Minibinder variants against Bacillus subtilis YjhB

The target was the putative ADP-ribose pyrophosphatase YjhB from Bacillus subtilis.

Target sequence: MIKVQTKWLERAQRIRAIAQAGLAFSKDVYDRERYEELMKLSAEMMADYSEKDIEVITDLWQGEKGYPTPKADVRGAVFRENQILLVREKHDELWSLPGGFCEIGLSPAENVVKEIKEESGYDTEPSRLLAVLDSHKHSHPPQPYHYYKIFIACSMTDGQGETGIETNHAAFFPEDRLPPLSPKRNTPSQLSMLFDFLRHPDKKTIFD

Starting binder sequence: SGWEARLRRMNADELERTIRALENELDGLIKRHYARREEIGDTGPAAERADDAFAREHGRLVDQLLTAILLAKAR

Structure prediction before any mutation:
């Protein structure tokens, strides 16, 4: 009973996010009408499976449409022998922490573990939140979206350190020999911050 | 349609797996499109082509998903 209701509530949230993406980029009037109808359906589903009125749900979600919010970006810090895991982006061949936009339906910890696995092949477990940084307060180049960047320490699970197989797409680097970084994804000062957490394990989580 | 006929032949577990697969595919498509637009900017022919391609594939998958969700909800 409760698990079935939770499933349909989560589904309502997911189809709302899907409709919102359609509305963000569609210019065709008929496509936009379809996505607006999908938004209404998702609100009705939410009301059916929660104790909230459809009008309350609609008002909460309307604000998100009318006021853009920062995108959640998650980055994993995986250390091995005082070196940090970086991945090379295919598009520009610059290096960054594994990660990216958080997907609807996954927590930040689930997102970062998934991204690390997909981009590097390593299985990891999240261990600690290190930082939440406002992209506007750091030396990122101008970008069309505002980001809150979430940095999560992740530990490799048993047996992976023994393989140690690195590729030209994913490798560990020491702080003094970092490869060319993708500045829109991570700045050198952010990498220095992560190595400082490695040197000072009792350092408190940073947020700005 | 052929898609609707295939869905009606699915049992509850098959239908649920199909819905989750479509949701995951749409989430991936959306994530990739946001990343693409970040690289090419808000305006211009490249942005328009990217939006058109996104809208076509997104719309196709949404039609499939909506049909599946409505069938599952009716059961």
């Amino acid at each position: 009973m409760i698990k079935v209701q939770t499933k349909w509530l989560e589904r309502a949230q997911r189809i709302r996010a899907i409709a919102q993406a359609g509305l963000a980029f569609s210019k065709d009037v008929y496509d936009r009408e379809r996505y607006e109808e999908l938004m209404k359906l998702s609100a009705e589903m939410m009301a059916d499976y929660s104790e909230k009125d459809i009008e309350v749900i609609t008002d909460l979600w309307q604000g998100e449409k009318g006021y853009p919010t920062p995108k959640a970006d998650v980055r994993g810090a995986v250390f091995r022998e005082n070196q940090i895991l970086l991945v090379r982006e295919k598009h520009d061949e610059l290096w960054s922490l594994p990660g990216g936009f958080c997907e609807i339906g996954l927590s930040p910890a689930e997102n970062v573990v998934k991204e690390i696995k997909e981009e590097s092949g390593y299985d990891t477990e999240p261990s600690r939140l290190l930082a939440v940084l406002d992209s506007h307060k750091h030396s990122h180049p101008p970008q069309p979206y505002h980001y809150y960047k979430i940095f999560i320490a992740c530990s490799m699970t048993d047996g992976q350190g023994e393989t140690g197989i690195e590729t030209n797409h994913a490798a560990f680097f020491p702080e003094d020999r970092l490869p060319p970084l993708s500045p829109k994804r991570n700045t050198p000062s952010q990498l220095s911050m992560l190595f400082d957490f490695l040197r000072h394990p009792d350092k408190k989580t940073i947020f700005d | 349609s052929g898609w609707e006929a295939r869905l009606r032949r699915m049992n509850a577990d098959e239908l649920e797996r199909t819905i989750r697969a479509l949701e995951n595919e749409l989430d991936g498509l959306i994530k990739r499109h946001y990343a693409r637009r970040e690289e090419i900017g808000d305006t211009g022919p490249a942005a328009e082509r990217a939006d058109d391609a996104f809208a076509r594939e997104h719309g196709r998958l949404v039609d499939q998903l909506l049909t599946a969700i409505l069938l599952a909800k009716a059961r």

All structures were predicted, and each effect came from comparing computed interfaces rather than from measurement.

The first mutant changed binder Glu16 to Asp and, by the model's reckoning, bound about as well as the starting design, which remained the parent sequence. This position in the binder's second helix formed salt bridges with target Lys7 and Arg11. The shorter aspartate gave up the packing against that lysine but held both bridges, suggesting that charge mattered more than length.

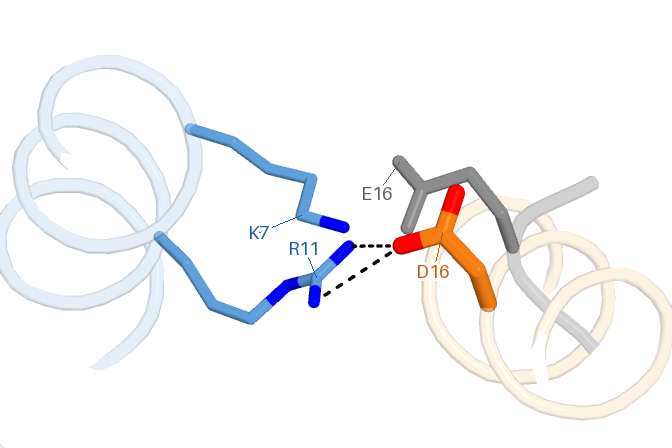
Binder Glu16 to Asp beside target Lys7 and Arg11, with the old side chain gray, the new one orange and target residues blue. Only one of the repeated predictions is pictured each time, with dashes for its possible hydrogen bonds; the text goes by what most predictions agree on, which may be fewer bonds.

Changing binder Asn24 to Trp, on the same helix, was predicted to be neutral for binding. A hydrogen bond to target Arg14 gave way to packing against target Lys114, and binder Asp27 lost its salt bridge to the same arginine. The large ring may have repaid roughly what the polar contacts had supplied. It was not kept.

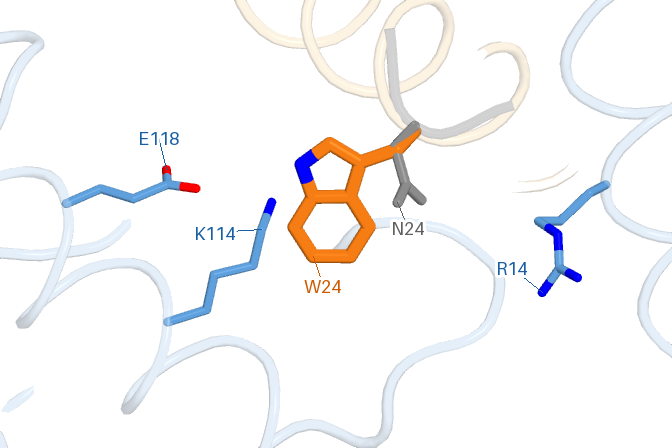
Binder Asn24 to Trp, with target Arg14, Lys114 and Glu118.

The binder substitutions Glu16 to Trp, His33 to Val and Glu48 to Asp together made a probable impairment in modelled binding. In the parent, Glu16 paired with target Lys7 and Arg11, His33 lay against target Phe25, and Glu48, on the third helix, only grazed target Lys27. The mutant could not be placed reliably on the target. Losing the acid at position 16 was a plausible cause, but the three effects could not be separated.

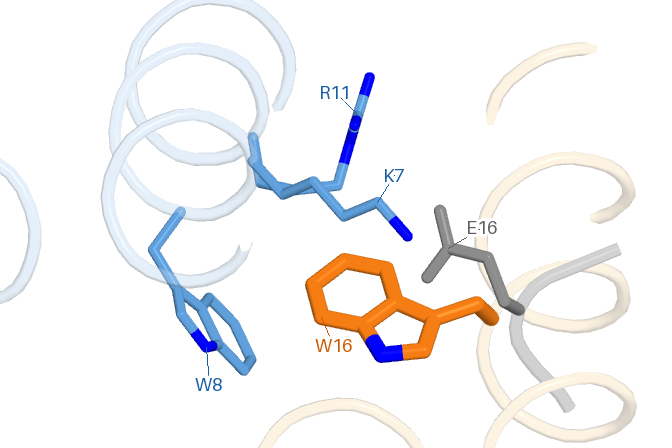
Binder Glu16 to Trp, with target Lys7, Trp8 and Arg11.

Val62 to Ala, in the binder's third helix, seemed to enhance predicted affinity slightly. Alanine still touched target Tyr35, while the backbone of binder Gly59 gained a hydrogen bond to that tyrosine and binder Leu66 reached target Glu37 and Leu38. Binder His58 lost a hydrogen bond to the backbone of target Ile18. The smaller side chain may have let the helix settle closer, and this mutant became the parent sequence.

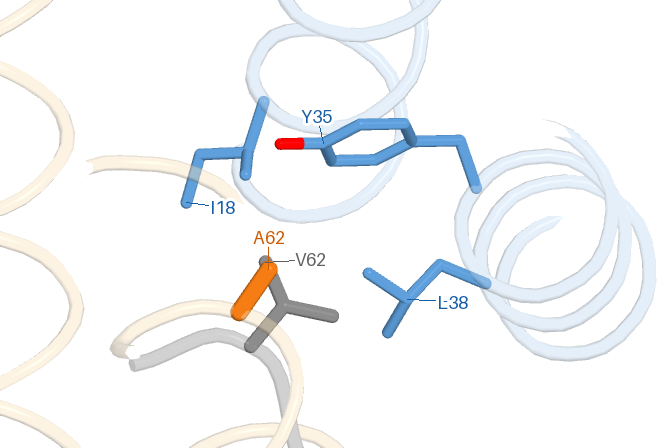
Binder Val62 to Ala, with target Ile18, Tyr35 and Leu38.

Next came Lys73 to Tyr, near the end of the binder's third helix. Relative to the parent sequence, computed affinity was neither raised nor lowered. Tyrosine preserved the packing against target Trp8 and Met45, lost target Leu41, and replaced a salt bridge to target Asp48 with a hydrogen bond. Both side chains offered a nonpolar body and a polar tip, perhaps explaining the even exchange. Lysine was retained.

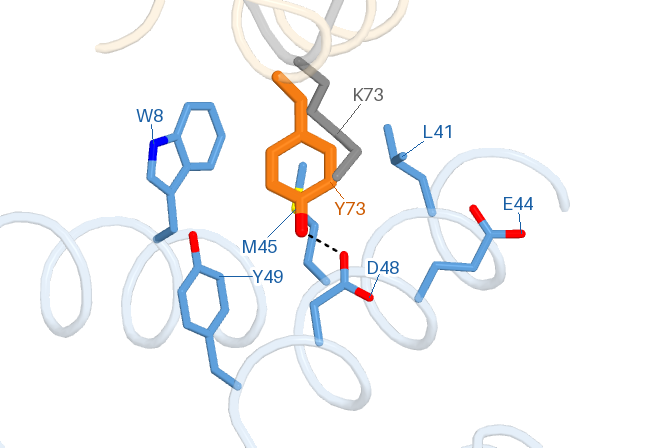
Binder Lys73 to Tyr, with target Trp8, Leu41, Glu44, Met45, Asp48 and Tyr49.

The mutant taking binder Glu16 to Arg was, by the model's estimate, a weaker binder than the parent sequence. No dependable arrangement of the complex emerged. The substitution put a positive charge where an acid had bridged target Lys7 and Arg11, so lost attraction and added repulsion were the likely explanation.

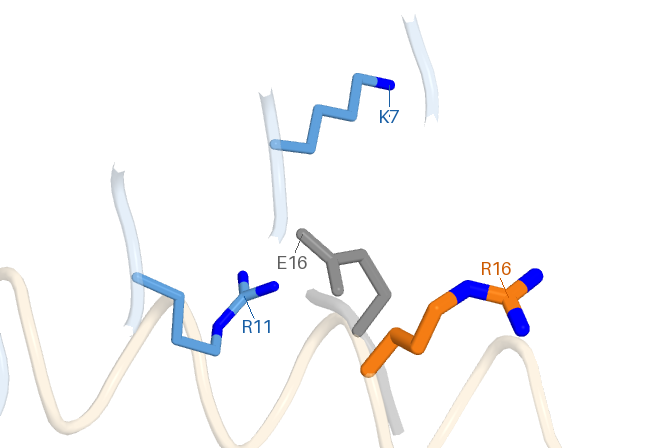
Binder Glu16 to Arg, with target Lys7 and Arg11.

Combining binder Ala35 to Gln, Asp51 to Asn and Asp63 to Arg had a favorable effect on predicted binding, and all three entered the parent sequence. Position 35, on the second helix, made no consistent target contact before or after. On the third helix, position 51 stayed against target Phe25, and position 63 stayed against target Arg34 but exchanged a salt bridge for a pairing of like charges. Binder Leu66 gained contact with that arginine, while binder Glu23 and Ile69 lost some packing. These contacts did not readily explain the gain, and no single substitution could be credited.

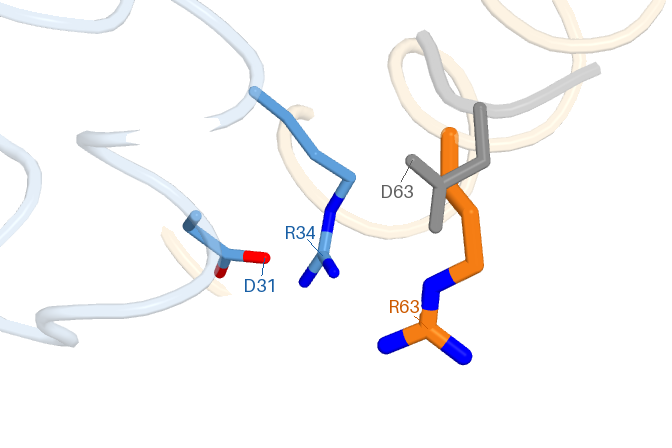
Binder Asp63 to Arg, with target Asp31 and Arg34.

Tyr34 to Met, in the binder's second helix, was a probable wash in the predictions and was set aside. Tyrosine had rested on target Phe25, whereas methionine lay against target Phe101 and Tyr145. One hydrophobic contact apparently stood in for another.

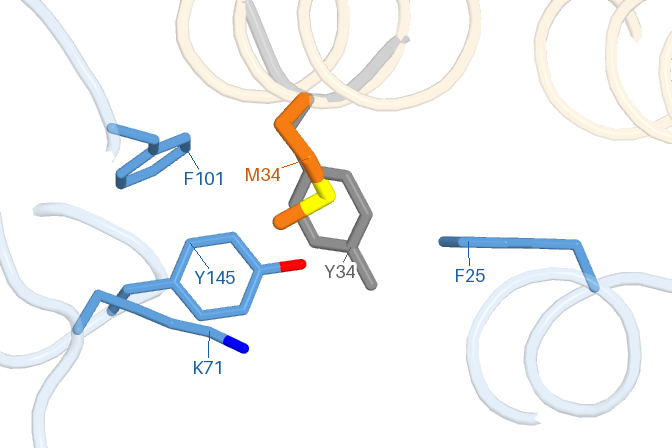
Binder Tyr34 to Met, with the old binder laid onto the new pose beside target Phe25, Lys71, Phe101 and Tyr145.

Returning binder Asn51 to Asp seemed to leave predicted affinity intact. The two similarly shaped side chains both packed against target Phe25, so removing this charge was unlikely to account by itself for the earlier triple mutant's gain. The parent kept asparagine.

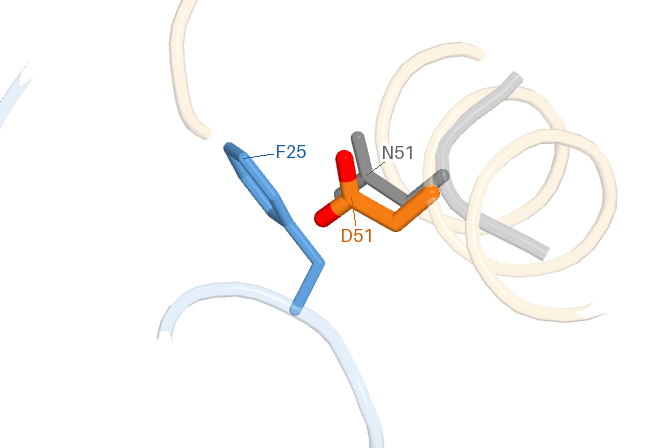
Binder Asn51 to Asp, with target Phe25.

Another mutant combined binder Glu16 to Tyr, Asn51 to Val and His58 to Trp. Its computed affinity fell far below that of the parent sequence. Tyr16 packed against target Lys7, Trp8 and Arg11 and hydrogen bonded to the arginine, but both salt bridges were gone. Val51 left target Phe25, and Trp58 lacked the histidine's contact with target Ile18 and hydrogen bond to target Tyr35, lying instead against target Arg34, Tyr35 and Leu38. The whole binder shifted, and its Leu26 and Ile30 also came away from target Ile18. The added bulk may have displaced the helices, though no one substitution could be blamed.

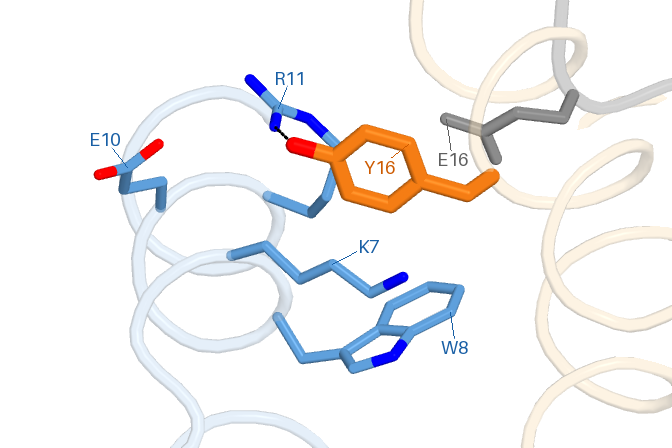
Binder Glu16 to Tyr, with target Lys7, Trp8, Glu10 and Arg11.

As the model judged it, changing binder Arg63 to Glu gave as good a binder as the parent sequence, which stayed unchanged. Glutamate removed the positive charge beside target Arg34 and still packed against it, but formed no salt bridge. Relieving the apparent repulsion brought no clear benefit.

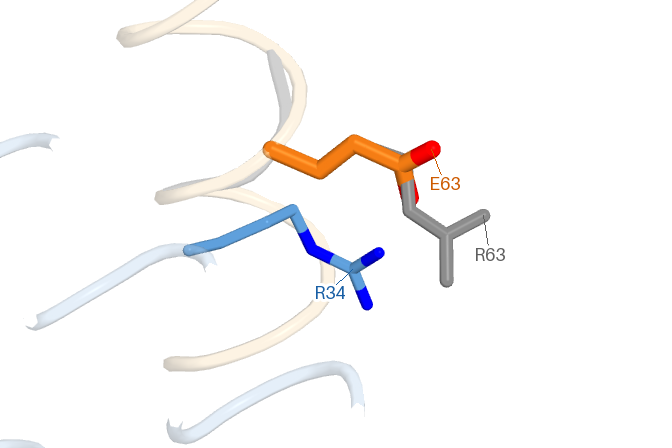
Binder Arg63 to Glu beside target Arg34, with the old binder laid onto the new pose.

The effect of binder Arg63 to Ser was neutral for predicted binding, and arginine again stayed. Even this small, uncharged side chain maintained contact with target Arg34. With positive, negative and neutral residues faring alike, charge at binder position 63 appeared to matter little.

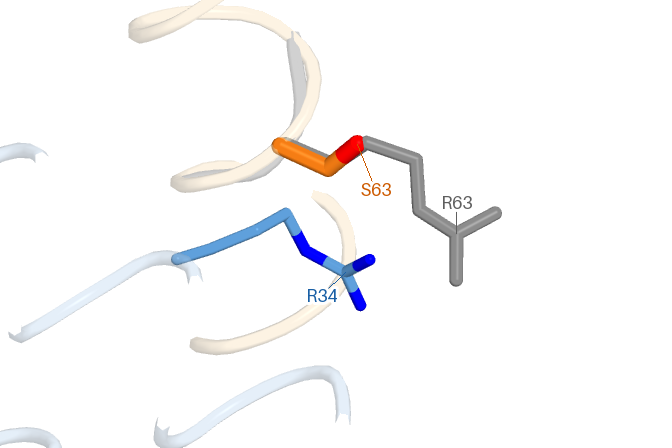
Binder Arg63 to Ser beside target Arg34, with the old binder laid onto the new pose.

Binder Leu26 to Ile, Gly59 to Ala and Ile69 to Leu together amounted to a probable wash for modelled binding and were not carried forward. Ile26 still met target Ile18. Ala59 kept the backbone hydrogen bond to target Tyr35 and added contact with target Asp31. Leu69 held target Ile15 and reached target Leu41, which binder Leu70 and Lys73 ceased to touch. These conservative substitutions seemed mostly to redistribute the packing.

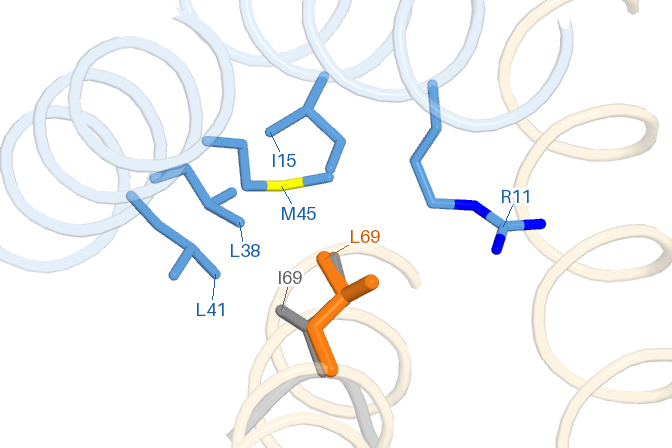
Binder Ile69 to Leu, with target Arg11, Ile15, Leu38, Leu41 and Met45.

Binder Glu16 to Asp, made on the current parent sequence, seemed to enhance predicted affinity and was adopted. As before, aspartate kept the salt bridges to target Lys7 and Arg11 without packing against the lysine. Binder Glu23 regained packing against target Arg14, but that had also happened in several neutral mutants, so the contacts did not settle the cause. Since the same substitution had been neutral in the starting design, its value may have depended on the intervening changes.

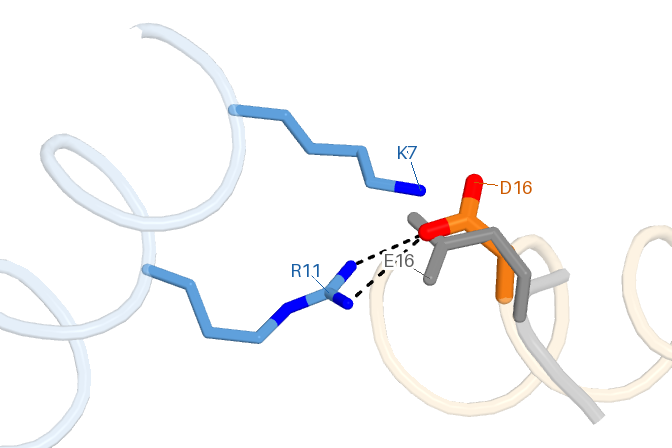
Binder Glu16 to Asp, with target Lys7 and Arg11.

Binder Asp27 to Asn, Ala55 to Pro and Arg63 to Gln were then made together. Relative to the parent sequence, expected affinity was greatly lowered. Position 27 lost its salt bridge to target Arg14 and hydrogen bonded to target Glu103 instead. Pro55 pressed against target Ser26, which alanine had scarcely reached, and Gln63 stayed on target Arg34 but lacked this parent's salt bridge to target Asp31. Binder Glu48 and Asn51 lost their respective contacts with target Lys27 and Phe25. Given the earlier tolerance at position 63, the likelier causes were the missing acid and a proline disturbing the third helix, though neither was tested alone.

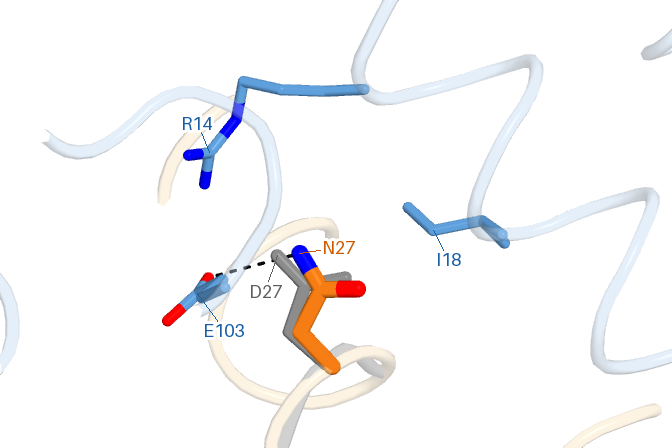
Binder Asp27 to Asn, with the old binder laid onto the new pose beside target Arg14, Ile18 and Glu103.

By the model's reckoning, the mutant with binder Tyr34 to Ile, Asp52 to Gln and Lys73 to Tyr bound far more weakly than the parent sequence. Previously, Tyr34 had touched target Phe25 and Tyr67, Asp52 had formed a salt bridge with target Lys27, and Lys73 had touched target Leu41. The new complex was too uncertain for its contacts to be read. Tyrosine at position 73 had been tolerated in an earlier parent, pointing tentatively to the other two substitutions or to the combination.

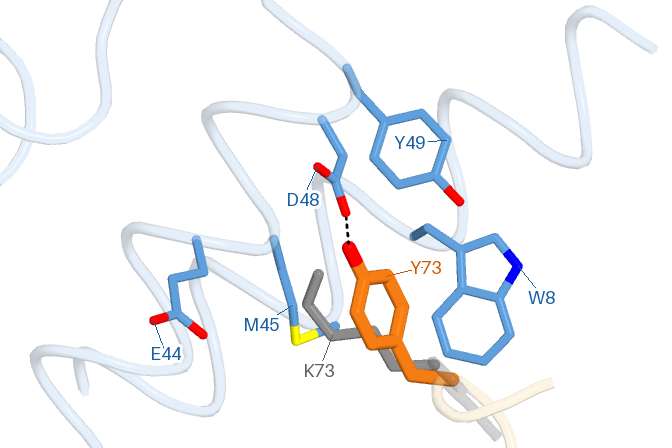
Binder Lys73 to Tyr, with the old binder laid onto the new pose beside target Trp8, Glu44, Met45, Asp48 and Tyr49.

His33 to Tyr, in the binder's second helix, was unfavorable for predicted binding. The ring still lay against target Phe25, but binder Asn51 lost contact with that residue, and binder Glu48 and Asp52 both lost their salt bridges to target Lys27. The larger ring may have pushed this target loop away from the third helix. New polar contacts from binder Lys31, Arg36 and Arg37 apparently did not compensate.

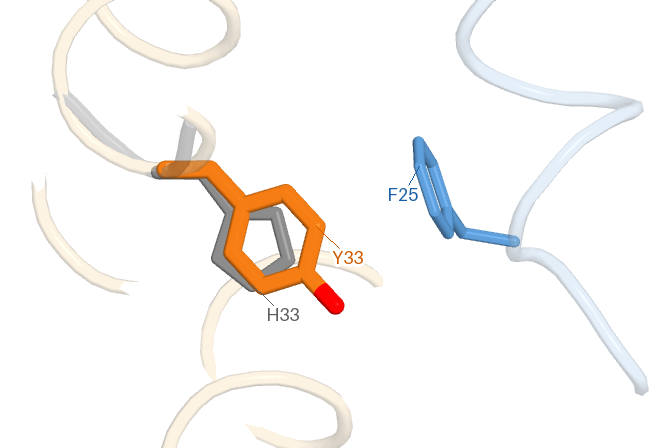
Binder His33 to Tyr, with target Phe25.

Ile19 to Gln, also in the binder's second helix, probably made no difference to modelled binding and was not kept. Glutamine packed against target Arg11 as isoleucine had, suggesting that this contact did not require a strictly hydrophobic residue. The salt bridges from binder Asp16 to target Lys7 and from binder Glu48 to target Lys27 disappeared, while binder Gln35 gained a hydrogen bond to target Glu89.

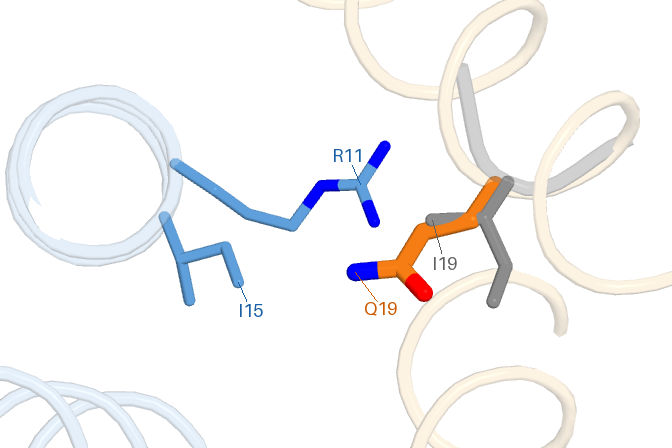
Binder Ile19 to Gln, with target Arg11 and Ile15.

The best design overall carried Glu16 to Asp, Ala35 to Gln, Asp51 to Asn, Val62 to Ala and Asp63 to Arg. It ranked far above the starting design in predicted binding, and its interface was modelled with moderate confidence.

Final binder sequence: SGWEARLRRMNADELDRTIRALENELDGLIKRHYQRREEIGDTGPAAERANDAFAREHGRLARQLLTAILLAKAR

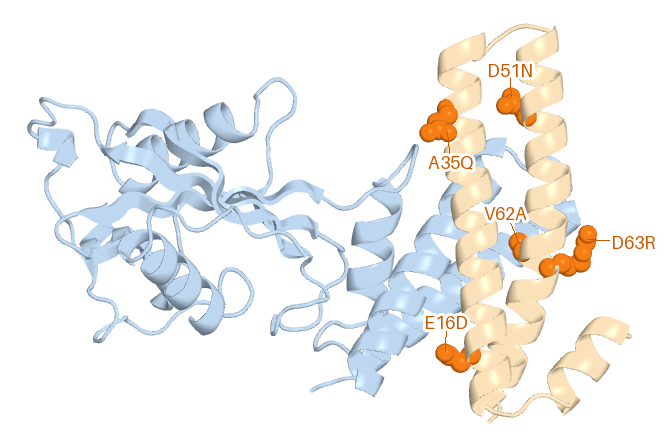
The whole final complex, with the target pale blue, the binder pale orange and side chains that differ from the start as orange spheres.

The predictions favored a binder presenting acids to the target's basic stretch of Lys7, Arg11 and Arg14, supplied here by binder Asp16, Glu23 and Asp27. The evidence was strongest at position 16, where aspartate matched or bettered glutamate and every mutant lacking an acid fared worse. In the best design, the binder's aliphatic Leu26 and Ile30 covered target Ile18, while its His33, Tyr34, Arg37, Asn51 and Phe54 surrounded target Phe25 and its acidic Glu48 and Asp52 paired with target Lys27. Binder His58 and the Gly59 backbone hydrogen bonded to target Tyr35, with a small residue slightly preferred at binder position 62. Binder Leu66, Ile69 and Leu70 extended the nonpolar packing to target Leu38, Ile15 and Leu41. Several of these roles rested on modelled contacts alone.

Binder positions 19, 24 and 63 tolerated quite different side chains. The predictions argued against a positive charge at position 16 and against tyrosine at position 33. Less certainly, because they appeared only in combinations, they also disfavored large aromatics at positions 16 and 58, proline within the third helix, and removal of the acids at positions 27 and 52.